The target was an NAD(P)-binding domain-containing protein from Bdelloidea.

Target sequence: MTIISDKLPSMKNSKNLSKIYLVTGGAGFVGSHLIDRLLEFDVGVILLDNFNEYYSSKIKRKNVALLQAHHPNSAFVIIEGSINDVQLLNTIFSTYEITHIAHLAALPGVRSTVYHINQYVETNSIGTQLLLEAASSLQRLPQFVFTSTSSVYGQTNNVPFIETDSCAQPISPYAASKRSAELIAHVYHRLYALNITILRLFNVYGPRGRPDMMPFLLMNACIDPSRIVDVYDNGEIQRDWTYIDDVIDAIIAALQRPLGYEIINIGYGTPIKLTKFIDQMQQVSNRQIRTQMKKSHRTEPSITHCDNTKARILLDFVPKTNVSEGVKKTWLWFQQEYGVNK

Starting minibinder sequence: GVSQETKKDEIYEILYQAAVVFGTVYMMRDVDDPDKTEEEIIEEGVEKALEFLKLLGAEELFSDNLEKEIEERFGVPAKTLFKNAEERRKQ

Computed backbone of the complex, before any changes:
Amino acid sequence: MTIISDKLPSMKNSKNLSKIYLVTGGAGFVGSHLIDRLLEFDVGVILLDNFNEYYSSKIKRKNVALLQAHHPNSAFVIIEGSINDVQLLNTIFSTYEITHIAHLAALPGVRSTVYHINQYVETNSIGTQLLLEAASSLQRLPQFVFTSTSSVYGQTNNVPFIETDSCAQPISPYAASKRSAELIAHVYHRLYALNITILRLFNVYGPRGRPDMMPFLLMNACIDPSRIVDVYDNGEIQRDWTYIDDVIDAIIAALQRPLGYEIINIGYGTPIKLTKFIDQMQQVSNRQIRTQMKKSHRTEPSITHCDNTKARILLDFVPKTNVSEGVKKTWLWFQQEYGVNK
Amino acid sequence: GVSQETKKDEIYEILYQAAVVFGTVYMMRDVDDPDKTEEEIIEEGVEKALEFLKLLGAEELFSDNLEKEIEERFGVPAKTLFKNAEERRKQ
């Protein structure tokens, strides 16, 4: 819609729906998967996304087209806009009887851009605060789920990572902006008794994943012999890779559970070496990946390792997809998406 | 049942922590800058933490001792940040 008006689209059958979900960042990787799953139920979904993406807005628009094709008769509303637009938020919250909020909108972490500090703060910290303010103004308070990041743990010596960590020493503007948002959410819980569950996601991968992340870089290297993948510290860096379906299970579980204020790690719980992740991709694709050794950036931790005990207890979280299976599913998606021959 | 004074103190502490985390973003920008002293980096961090509280509308709640409360909480995070930067430069 190119003309600003006080009206937003009506939602099909809204009077008959007991649950209406606002999903910020709904056009992105995690958000599009969440909406796919939500629209399998008799619920309403409002997608809010600004369609700005570090790597490509085309990917977001394709994700939305797929959602519409998969769910043509659903109560699904698409709104292009920013969580920083206070008037838009007020209009959304007055138009729809929102019962649940999945706040996934964020400026993502990229290691090469120091000069985005103010943008990280405006989107990840202030944007979250504005959304919390709108949610706290409702007569019937919604269930609020906010995705944070394992990056908030920084350079801790405490492995596995446990939610009782103070996270006082973030190592990037991204991590700091997300940690600040977690603290702001705590204030809103204390002031208004809003139920807020914060999910710290560990290395999420799968179909529709970010093109600048390792799984996608490896898949591109499988099909393009001119692409060489940088391997740091002889591939000894370990990450706790978590398949997208398991992440969506956790988000849905959190959306259904008012827990007061809780911070919960969401991760598979088994870190693997980069060399093993590369081996898995080579095996699944039946292709070779060219690599070259590089010196590590000294700000990255050598290992991320999720303690998922709290998720198991509070969310009945049972991750089902090991790396071998998850890499296979991701490669099959990549082949279909980009027309890659076996 | 948490008393009103205890609840107020908890909210203030959360806000101070958020402000300090925000201020460390600006310190991290400059921690490896050879043209800046540790004192200059800390001073900007404190200034940005105060600016953050103003953006949240929280400054008016703490106006009597706000800068002092922020400065006190910044010391340990700053020392850790500079120690980590020194260790990175050795590796």

All structures and binding outcomes described here were predicted by computation, and none was measured in an assay.

The first candidate carried Arg29Leu, a probable impairment to binding. In the starting design, which remained the baseline, Arg29 on the binder's first helix lay against target Val114 and Ile117. The leucine variant could not be placed reliably on the target, suggesting that arginine's reach or charge mattered even beside these nonpolar residues.

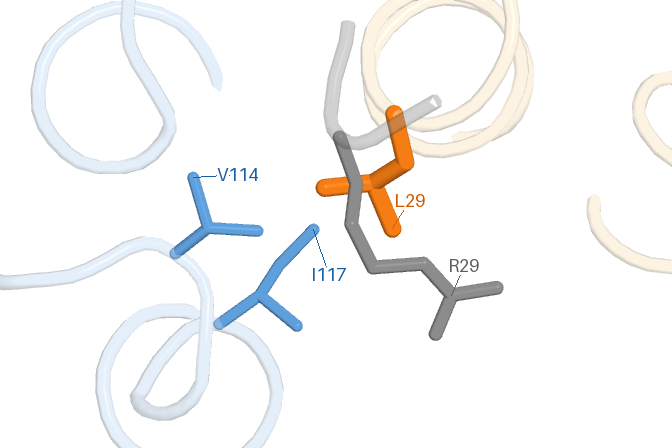
Arg29Leu beside target Val114 and Ile117, with the old side chain gray, the new one orange and target residues blue. The close-ups each come from a single predicted structure, whose polar contacts are dashed; the description keeps to bonds found in a majority of the models.

Under Tyr26Leu, predicted binding was impaired. Also on the first helix, Tyr26 had rested on target Ile117 and hydrogen-bonded to Asn118. Leucine's side chain cannot form that bond, which may explain why no dependable complex emerged. Tyrosine was kept.

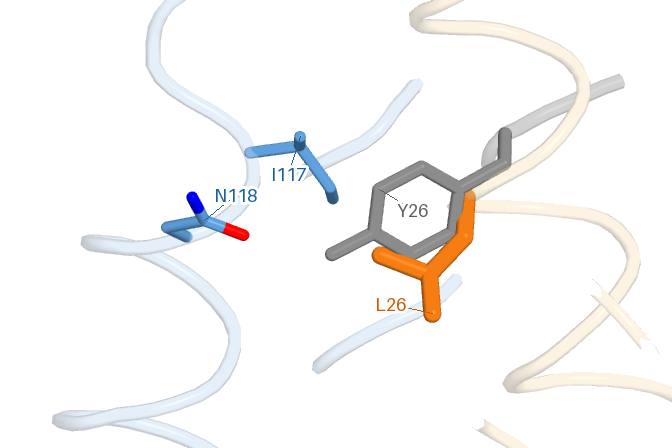
Tyr26Leu with target Ile117 and Asn118.

When Lys7Leu + Tyr16Lys + Phe22Met + Val25Ile was applied, binding was expected to strengthen greatly. All four positions lay on the first helix. Leu7 still touched target Arg190 but gave up lysine's hydrogen bond to its backbone, while position 16 made no lasting contact in either form. Met22 retained target Val121 and added Ala176 and Ser180, and Ile25 exchanged target Ile117 for Ser172 while keeping Pro173 and Ala176. Flexible methionine and the larger isoleucine may have fitted this mostly nonpolar patch better, although no substitution was isolated. This candidate became the baseline.

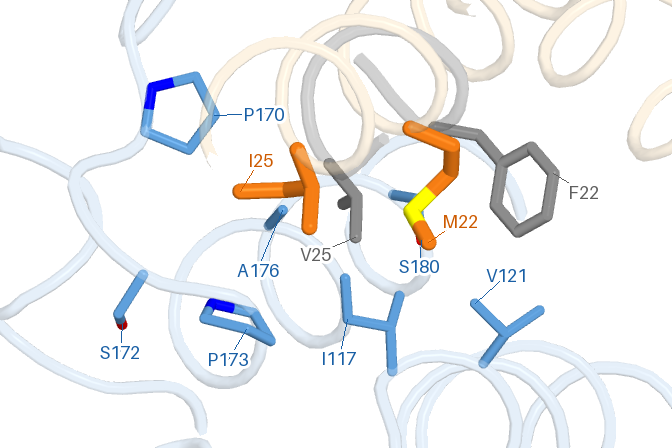
Val25Ile and Phe22Met among target Val121, Ser172, Pro173, Ala176 and Ser180.

The binder was next modified through Ile11Trp + Thr24Tyr + Ile25Asp + Leu56Tyr, and its computed affinity fell sharply. Ile11 had contacted target Val187 and Leu191, and second-helix Leu56 had met target Ile184, whereas Thr24 had no regular partner. The variant lacked a credible bound position and was discarded. A charge beside target Pro173 and Ala176, or crowding by the new rings, could have been responsible.

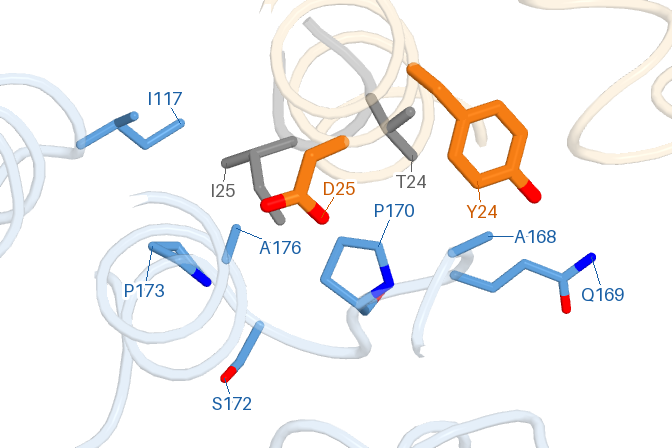
Ile25Asp and Thr24Tyr overlaid on the baseline pose, near target Pro170, Pro173 and Ala176.

The modelled affinity of Leu7Trp + Met22Arg + Thr24Leu + Pro77Tyr came out far behind the baseline, which stood. The substitutions replaced side chains touching target Arg190 (Leu7), Gln169 (third-helix Pro77) and the Val121 patch (Met22). Burying arginine in that patch was plausibly costly, but the structure was too uncertain to assign a cause.

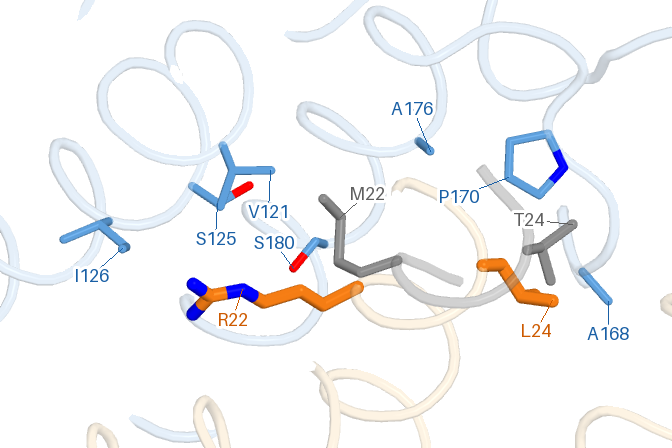
Met22Arg and Thr24Leu with target Val121, Pro170, Ala176 and Ser180.

Ile14Phe + Leu56Ala + Pro77Ser + Arg88Gly was a probable severe impairment and was dropped. First-helix Ile14 had nestled among target Leu183, His186 and Val187, where a rigid ring may not have fitted. The other substitutions shortened side chains facing target Ile184, Gln169 and, marginally, Arg298. No trustworthy arrangement was found to distinguish these effects.

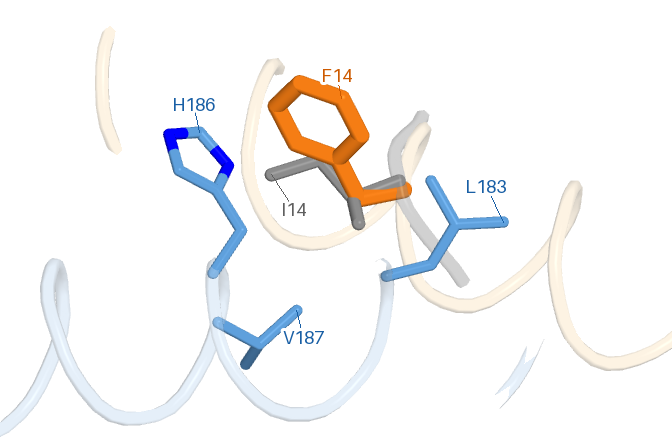
Ile14Phe with target Leu183, His186 and Val187.

Under Arg29Thr + Phe52Asp + Leu55Phe + Arg88Asp, predicted binding was greatly impaired, leaving the baseline unchanged. On the second helix, Phe52 had covered target Val121, Ser125 and Ser180, but Asp52 made no sustained contact. Thr29 only grazed target Ile117, Phe55 brushed target Gln129, and Asp88 lost a faint contact with target Arg298. Reduced nonpolar packing seemed a likely contributor.

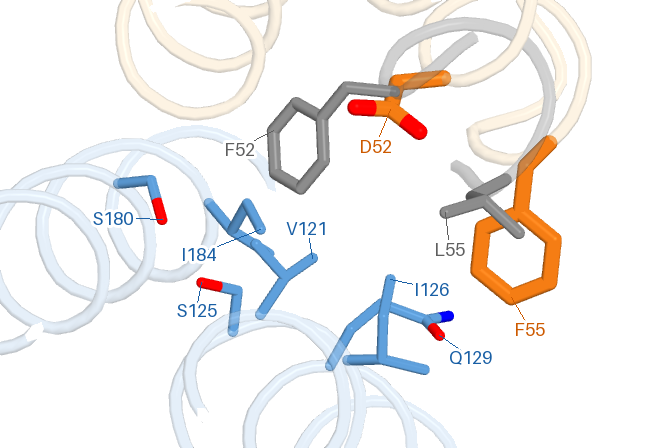
Phe52Asp and Leu55Phe with target Val121, Ser125, Gln129 and Ser180.

When Leu7Val + Glu10Thr + Leu15Ile + Asp32Val was applied, binding was expected to weaken markedly. Glu10 had formed a salt bridge with target Arg190, which neutral threonine could not reproduce. Leu7 had touched the same arginine and Leu15 had met target Val187, while loop residue Asp32 had no steady partner. The variant found no convincing placement, perhaps partly for want of that bridge, and was set aside.

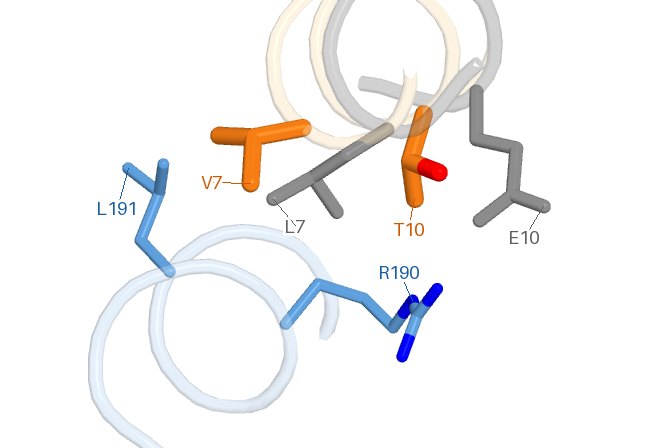
Glu10Thr and Leu7Val overlaid on the baseline pose, beside target Arg190 and Leu191.

Tyr26Leu was then introduced into the current baseline, and computed affinity fell steeply. Leu26 preserved neither the packing against target Ile117 nor the hydrogen bond to Asn118. Other contacts shifted too, with Met22 leaving target Ala176 and Met28 reaching target Ser172. As a lone substitution, it supported a role for tyrosine's long, hydroxyl-tipped ring, which was again retained.

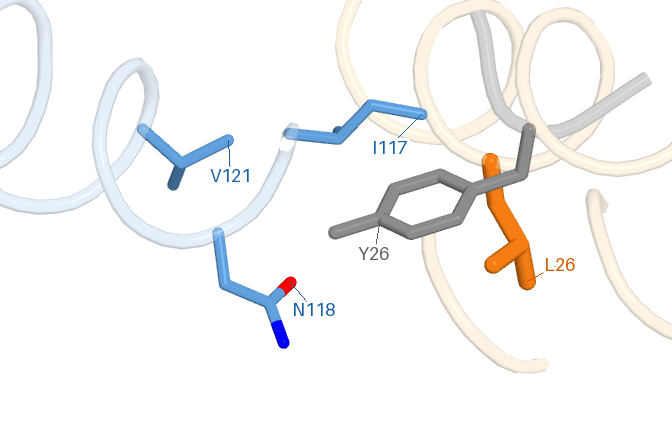
Tyr26Leu with target Ile117, Asn118 and Val121.

The predicted affinity of Ile14Tyr + Ile25Leu + Phe52Glu + Leu56Ile came out far behind, and the baseline stayed. Leu25 and Ile56 altered the branching of side chains that had met target Pro173 and Ile184, respectively. Tyr14 added bulk near target His186, and Glu52 put a charge where a ring had covered target Val121. Without a reliable complex, the contacts could not identify the cause.

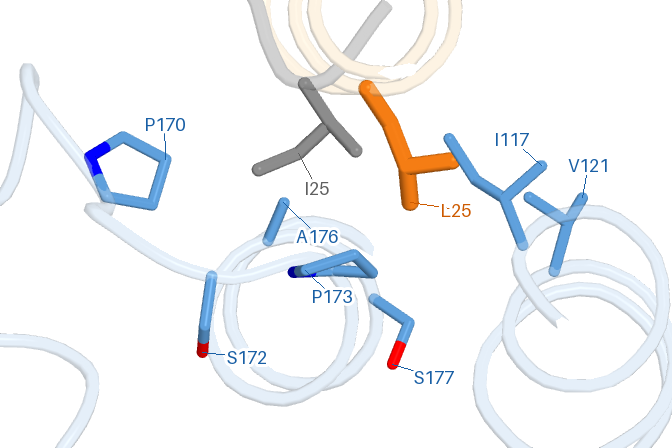
Ile25Leu among target Ile117, Ser172, Pro173 and Ala176.

Leu55Phe + Leu56Phe was a probable impairment and was not kept. Phe55, like leucine, only skimmed target Ile126 and Gln129, while Phe56 held target Ile184 and added Gln129. Along the first helix, some contacts appeared and others vanished. These shifts offered no clear explanation, but extra local contact evidently did not ensure a better prediction.

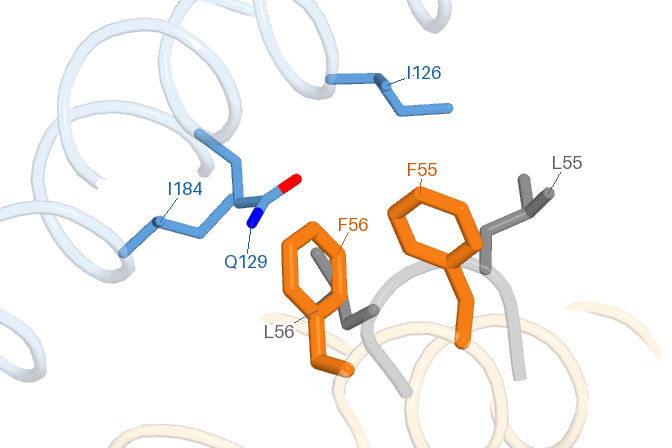
Leu56Phe and Leu55Phe with target Ile126, Gln129 and Ile184.

Under Ala18Lys + Met22Ser + Asp32Ser + Phe52Val, modelled binding was severely impaired, and the baseline was retained. Ala18 had sat against target Ser180 and Leu183, probably leaving little room for lysine. Ser22 and Val52 both withdrew nonpolar bulk from around target Val121. Either crowding or a cavity might explain why no well-defined complex resulted.

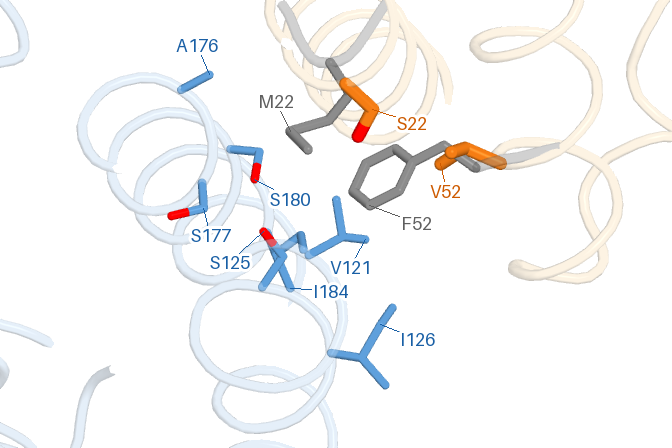
Met22Ser and Phe52Val overlaid on the baseline pose, near target Val121, Ser125 and Ser180.

When Met22Leu + Gln91Trp was applied, binding was expected to strengthen. Leu22 kept target Val121 and Ser180 but released Ala176, and nearby Ile25 and Tyr26 gained target Ser177 and Val121, respectively. At the binder's C-terminus, Trp91 lay against target Lys295, which glutamine had scarcely reached. An indole ring offers a broad surface for lysine's hydrocarbon stem, so either substitution could have helped. Both entered the baseline.

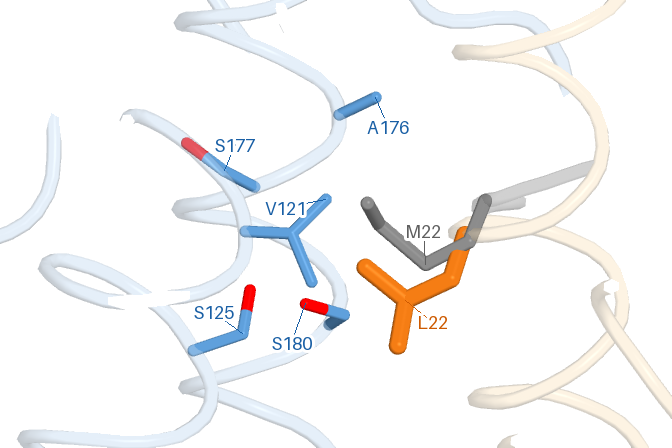
Met22Leu with target Val121, Ser125, Ala176 and Ser180.

The binder was then modified through Val21Glu, and its predicted affinity rose. On the first helix, Val21 had touched target Ala176, Arg179 and Ser180, and glutamate kept the latter two. Its charge may have complemented that arginine, although no salt bridge was seen. Elsewhere, hydrogen bonds formed from the Ala18 backbone to target Ser180 and from Asn84 to target Gln155, while one from Thr80 to target Gln169 disappeared. Glu21 was carried forward.

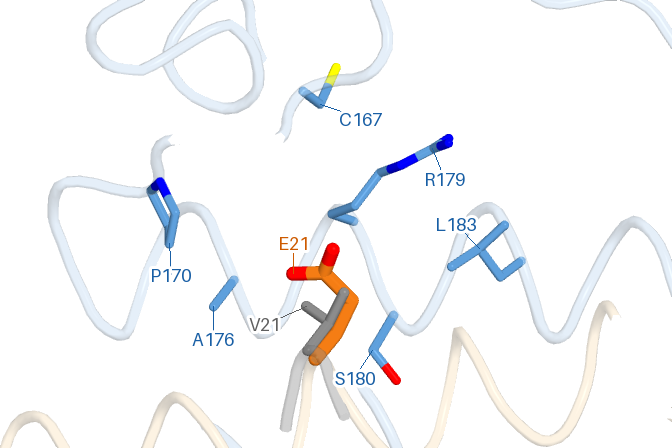
Val21Glu with target Ala176, Arg179 and Ser180.

The computed affinity of Glu21Asn + Ile25Val came out far behind this new baseline. Asn21 made only glancing contacts around target Arg179 and Ser180, and the shorter Val25 no longer reached target Ala176 or Ser177. The bond from Asn84 to target Gln155 was also lost. Removing the charge and loosening the packing may both have contributed, and neither substitution was kept.

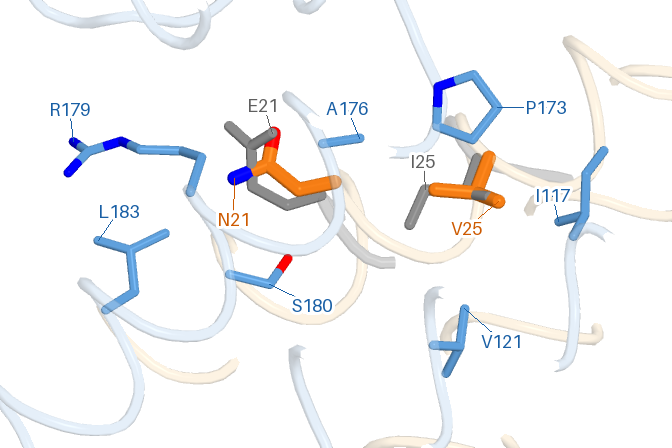
Ile25Val and Glu21Asn with target Pro173, Ala176, Arg179 and Ser180.

The best design overall carried Lys7Leu + Tyr16Lys + Val21Glu + Phe22Leu + Val25Ile + Gln91Trp and was predicted to bind far better than the start, with a confidently modelled interface.

Final sequence: GVSQETLKDEIYEILKQAAVELGTIYMMRDVDDPDKTEEEIIEEGVEKALEFLKLLGAEELFSDNLEKEIEERFGVPAKTLFKNAEERRKW

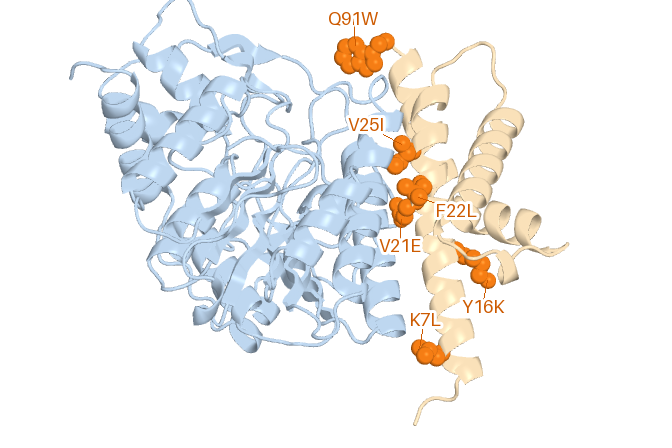
The final complex, with the target pale blue, the binder pale orange and side chains differing from the start as orange spheres.

For this target, the predictions favored an interface carried by the binder's first helix. Single substitutions gave the clearest evidence: tyrosine at 26 for target Ile117 and Asn118, glutamate at 21 beside target Arg179, and arginine at 29 against target Ile117. Combined substitutions suggested leucine at 22 and isoleucine at 25 for the patch around target Val121 and Pro173, a small residue at 18, aliphatic residues at 11, 14 and 15 around target Val187, and glutamate at 10 for target Arg190. The other helices and Trp91 supplied supporting contacts. The predictions disfavored leucine at 26 or 29 and, with less certainty about individual causes, charges at 18, 22, 25 or 52 and aromatic rings at 11, 14, 55 or 56.